The binder covered a patch of a Cyanovirin-N domain-containing protein from Didymosphaeriaceae, made up of several strands and the loops beside them. The patch mixed nonpolar valine and leucine side chains with threonines, serines and exposed backbone. All structures and outcomes here were computed, so experiments might show different effects on binding.

Target sequence: MRTTLLLLSTLVAIGFATPVQQAPQPPVSCTGNQKENILVSHDYKFSPTSDTYEICNGLCFDFPAEYNNSISAIDPNDHATQTCTLYECRAGGAGAVVIGNSRVNDLRTLVPNLDKQASSILCSWTG

Starting binder: LREFLRSERMRNAMREIKAEARAELAGLPYSDAEREEILREGERLVDNFHQNLIPDNTPEKVLHHVRQIFKMAVMLARQAAQ

The starting binder presented its third and fourth helices and the loop between them. Leu45, Phe49 and Ile69 gathered around the target's Val98, while Asn48 and Asn52 hydrogen-bonded to target backbone. His64 and His65 addressed the region around target Thr81 and Asn101, and Met72 and Leu76 rested on target Leu122. Each candidate was made from, and compared with, the best design so far, called the incumbent. All mutations were in the binder.

## Candidate 1: M72I

M72I was predicted to be helpful and became part of the incumbent. In helix 4, methionine had lain against the target's Leu122, whereas isoleucine settled against nearby Ser124. Binder Gln51 also picked up a contact with target Val111, and binder Asn48 lost one with target Val97. A shorter, less flexible nonpolar side chain may have fitted this strand better, although the other shifts left the cause uncertain.

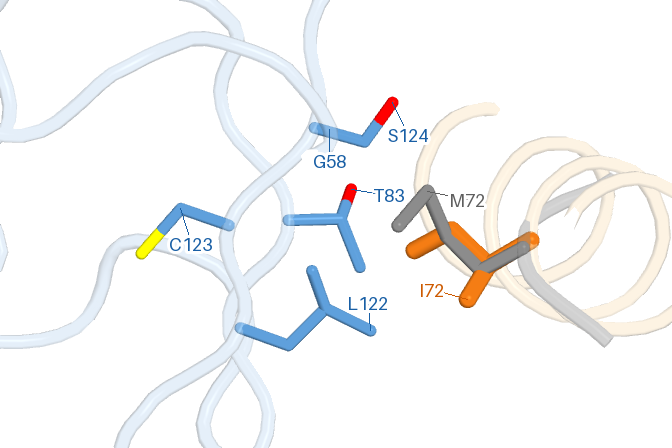
M72I near target Leu122 and Ser124, with the old side chain in gray, the new one in orange and target residues in blue. In every panel, a dashed line is a polar contact in that particular model; the text follows the consensus of the predictions, so the two can differ.

## Candidate 2: F49L

F49L brought a large predicted loss. Leucine still reached the target's Val98 from helix 3, as phenylalanine had, but the binder moved. Its Asn57 lost a hydrogen bond to target Ser102, and Gln51 and Asn52 lost packing on target Val111 and Val97, respectively. New contacts from binder Asn48 to Val97 and Ile72 to Leu122 did not make up the difference. The broad aromatic ring probably helped set how the helix sat.

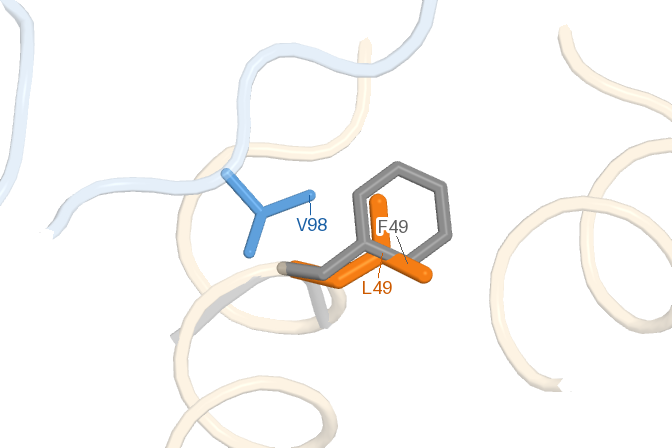
F49L beside target Val98, with the old binder superimposed on the new pose.

## Candidate 3: I69V

I69V was predicted to be very harmful. Isoleucine in helix 4 had pressed against the target's Val98, and with valine no reliable bound arrangement emerged. Valine is just one carbon smaller, which suggested that this nonpolar contact depended on isoleucine's full reach.

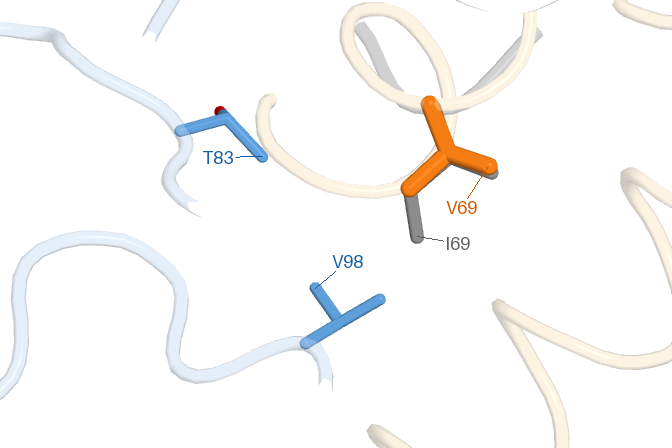
I69V near target Thr83 and Val98, with the variant overlaid on the earlier pose.

## Candidate 4: N52T

The predicted loss from N52T was large. Asparagine in helix 3 had hydrogen-bonded to the backbone of target Val111 and nestled against Val97, Leu110 and Val111. The threonine variant could not be placed with confidence. Threonine is also polar, but its hydroxyl lies closer to the helix and may have fallen short of the target backbone.

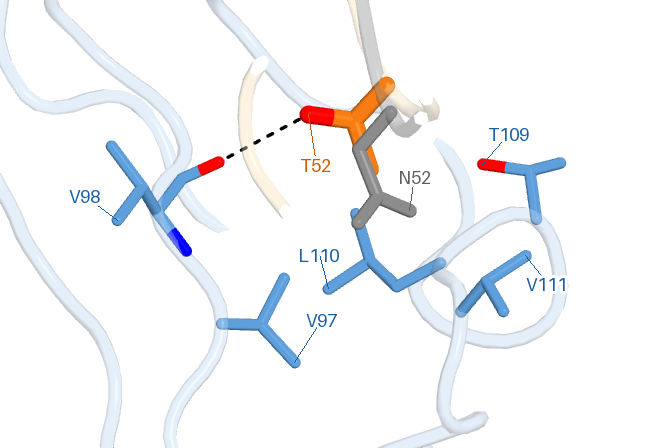
N52T beside target Val97, Leu110 and Val111.

## Candidate 5: I54T

I54T gave a predicted gain and was carried forward with M72I. In the binder's loop, isoleucine had simply leaned on the target's Ser102, while threonine formed a hydrogen bond with it. Threonine keeps the branched shape and adds a hydroxyl, plausibly a better match for a polar loop residue. The gain came even though binder Gln51 no longer touched target Val111.

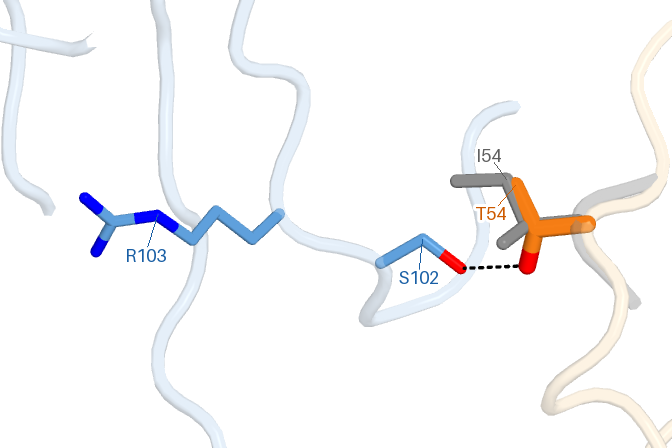
I54T next to target Ser102 and Arg103.

## Candidate 6: F49L

Repeated with Thr54 present, F49L was predicted to be harmful, though less so than before. Leucine again kept the contact with target Val98, and again the binder shifted. Its Gln68 gained a hydrogen bond to target Ser124, while its Leu76 came away from target Leu122. Movement in both backgrounds supported the idea that the ring helped position the binder.

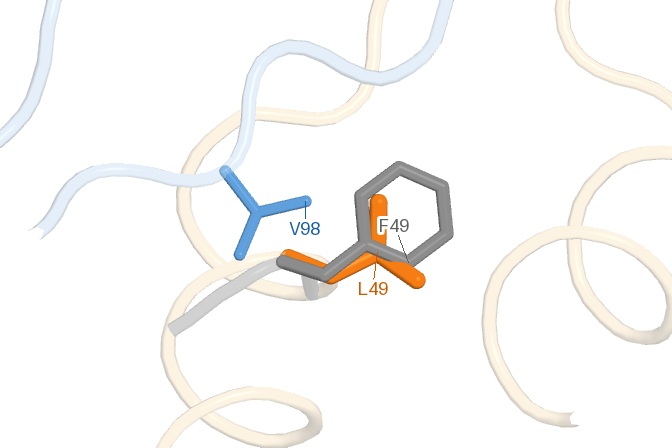
F49L at target Val98, with the old binder aligned to the new pose.

## Candidate 7: H64N

With H64N came a large predicted loss. Histidine in helix 4 had both rested against the target's Thr81 and hydrogen-bonded to its backbone, and the variant had no dependable pose. Asparagine can mimic some of histidine's hydrogen bonding, but may have lacked the necessary reach or ring surface.

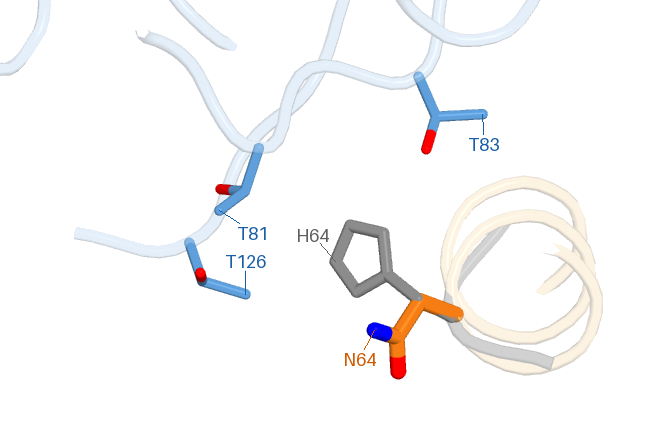
H64N near target Thr81, Thr83 and Thr126, with the variant placed on the earlier pose.

## Candidate 8: H65L

H65L was predicted to do considerable harm. This helix 4 histidine had hydrogen-bonded to target Thr83 and Asn101 while fitting against both and Gly100. With leucine, the placement of the binder became uncertain. Leucine offers bulk but no side-chain hydrogen bonds, probably a poor exchange in such a polar spot.

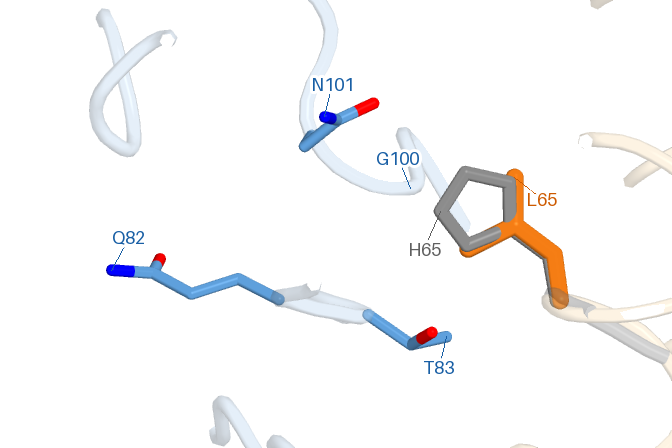
H65L among target Thr83, Gly100 and Asn101, with the variant shown on the earlier pose.

## Candidate 9: N48Y

N48Y produced a large predicted loss. From helix 3, asparagine had bridged the backbones of target Val98 and Val111 with hydrogen bonds, and the tyrosine variant yielded no convincing complex. A small amide can both donate and accept hydrogen bonds at close range, a geometry that a long aromatic side chain was unlikely to reproduce.

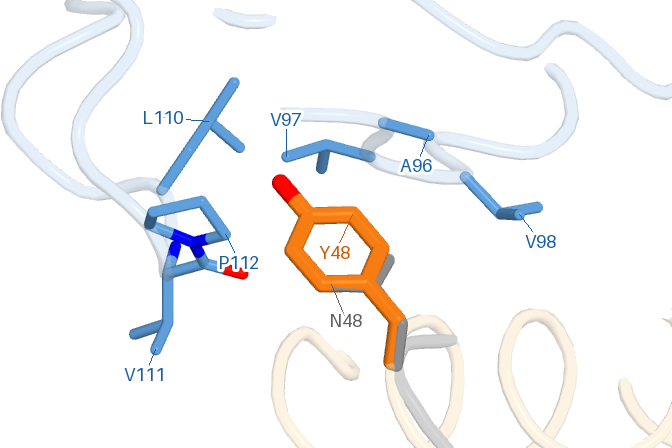
N48Y near target Val98 and Val111, with the variant set on the earlier pose.

## Candidate 10: M75W

M75W was predicted to be strongly harmful. Methionine in helix 4 had lain across the target's Gly58 and Leu122, whereas tryptophan left the bound arrangement unresolved. The rigid double ring may have been too bulky for a space that a slender side chain could follow.

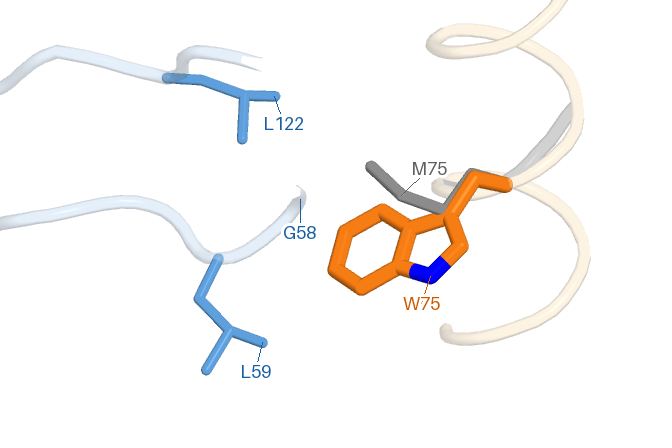
M75W by target Gly58 and Leu122, with the variant superimposed on the earlier pose.

## Candidate 11: N48Q

For N48Q, the predicted loss was large. Glutamine only grazed target Ala96, Val97, Val111 and Pro112, and made neither of asparagine's hydrogen bonds to the Val98 and Val111 backbones. Binder Leu45 added a contact with target Ala96 without rescuing the design. The amide was unchanged, so one extra methylene apparently put it out of register with its partners.

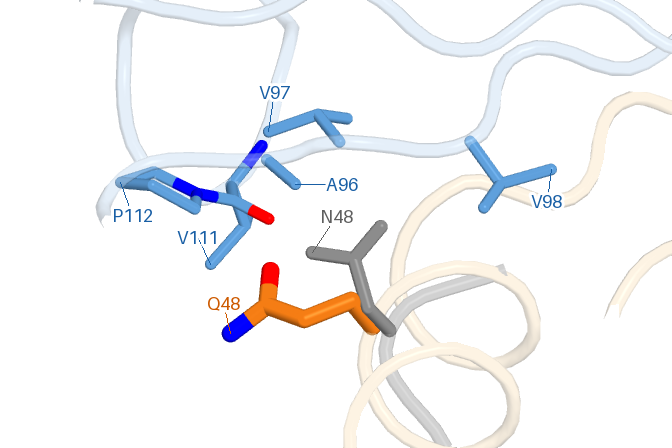
N48Q beside target Ala96, Val97, Val98, Val111 and Pro112.

## Candidate 12: K61Q

K61Q resulted in a large predicted loss. Lysine in helix 4 had only brushed the target's Asn101, yet the glutamine variant had no trustworthy pose. So faint a contact did not explain the result, though the missing positive charge may have mattered.

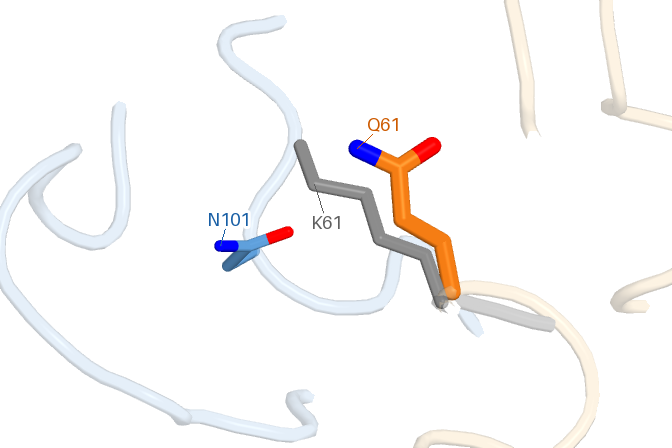
K61Q near target Asn101, with the variant overlaid on the earlier pose.

## Candidate 13: K61T

K61T was likewise predicted to be very harmful. Replacing the lysine near target Asn101 with a short, branched residue again left the binder without a clear placement. Both substitutions removed a charge and shortened the side chain, but the contacts did not reveal whether either change was responsible.

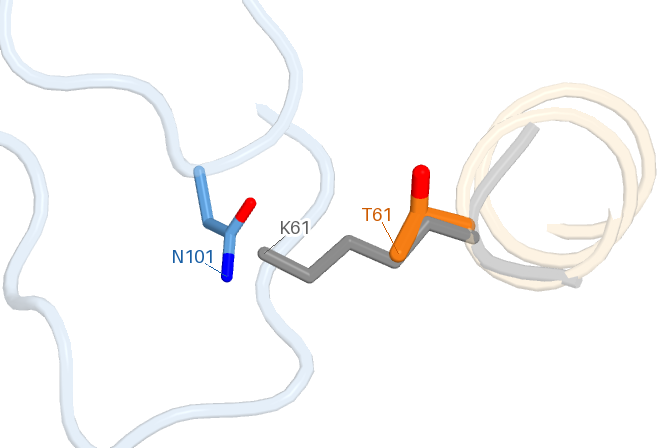
K61T near target Asn101, with the variant aligned to the earlier pose.

## Candidate 14: M75L

M75L was predicted to be harmless, but offered no advantage, so the incumbent kept methionine. Leucine held the contact with target Gly58 and gave up the one with Leu122. Considered alongside tryptophan, this suggested that a moderate size mattered more here than touching both target residues.

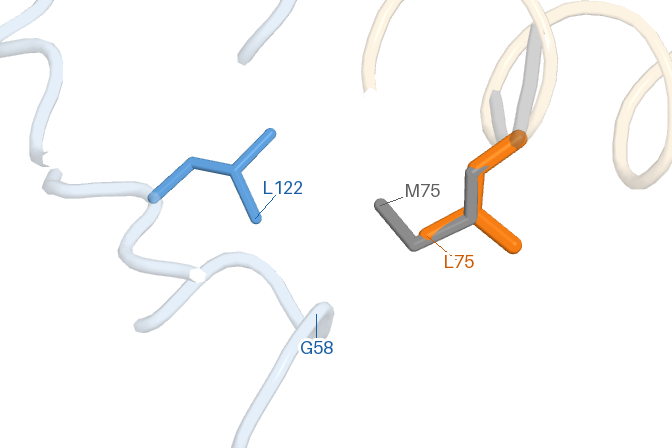
M75L beside target Gly58 and Leu122.

## Candidate 15: L45N

L45N left the prediction essentially unchanged and was not adopted. Asparagine in helix 3 met the target's Val98 as leucine had, and binder Ile72 gained a contact with target Thr83. Tolerance of a similarly sized polar residue implied that this position relied little on being hydrophobic.

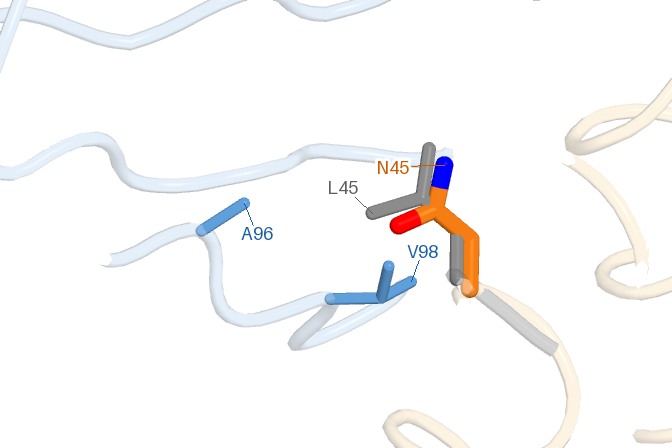
L45N near target Ala96 and Val98.

## Candidate 16: N48L

N48L caused a large predicted loss. Leucine resembles asparagine in shape but cannot make its hydrogen bonds to the backbones of target Val98 and Val111, and no credible pose was found. Together with tyrosine and glutamine, it pointed to a need for both the amide and its exact length.

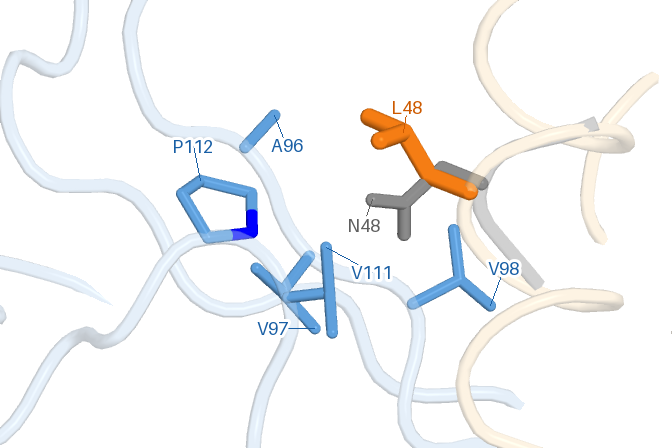
N48L near target Val98 and Val111, with the variant placed on the earlier pose.

## The best design and what the target favored

The best design carried M72I/I54T. It represented a large predicted gain over the start, and its interface was modelled with confidence.

Final binder: LREFLRSERMRNAMREIKAEARAELAGLPYSDAEREEILREGERLVDNFHQNLTPDNTPEKVLHHVRQIFKIAVMLARQAAQ

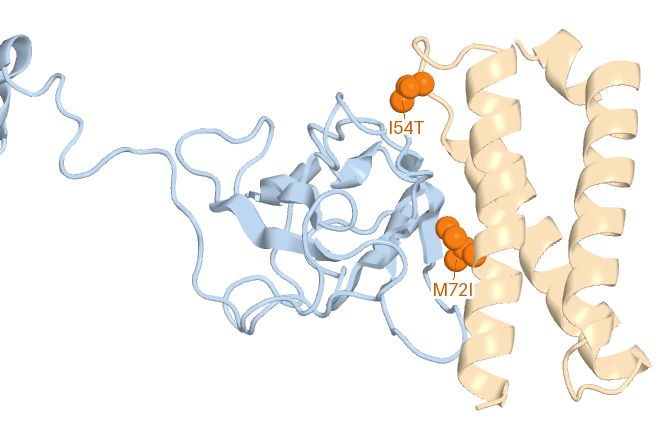
The whole final complex, with the target in pale blue, the binder in pale orange and the mutated side chains, Thr54 and Ile72, as orange spheres.

The predictions favored closely fitted polar groups around a nonpolar center. Binder Asn48 and Asn52 supplied short amides for the target backbone, the first at Val98 and Val111 and the second at Val111. His64 and His65 combined ring packing with hydrogen bonds, to target Thr81 and to Thr83 and Asn101, respectively. Against target Val98, the preference was for aromatic Phe49 and full-length Ile69. The two improvements were a hydroxyl at binder position 54 for target Ser102 and a branched nonpolar residue at 72, which ended up against target Leu122 and Ser124.

Binder position 45 accepted leucine or asparagine, and 75 accepted methionine or leucine. The predictions argued against shrinking 49 or 69, putting tryptophan at 75, or replacing Lys61, whose role remained unexplained. They also disfavored every replacement tried for Asn48, Asn52, His64 and His65, even those that remained polar.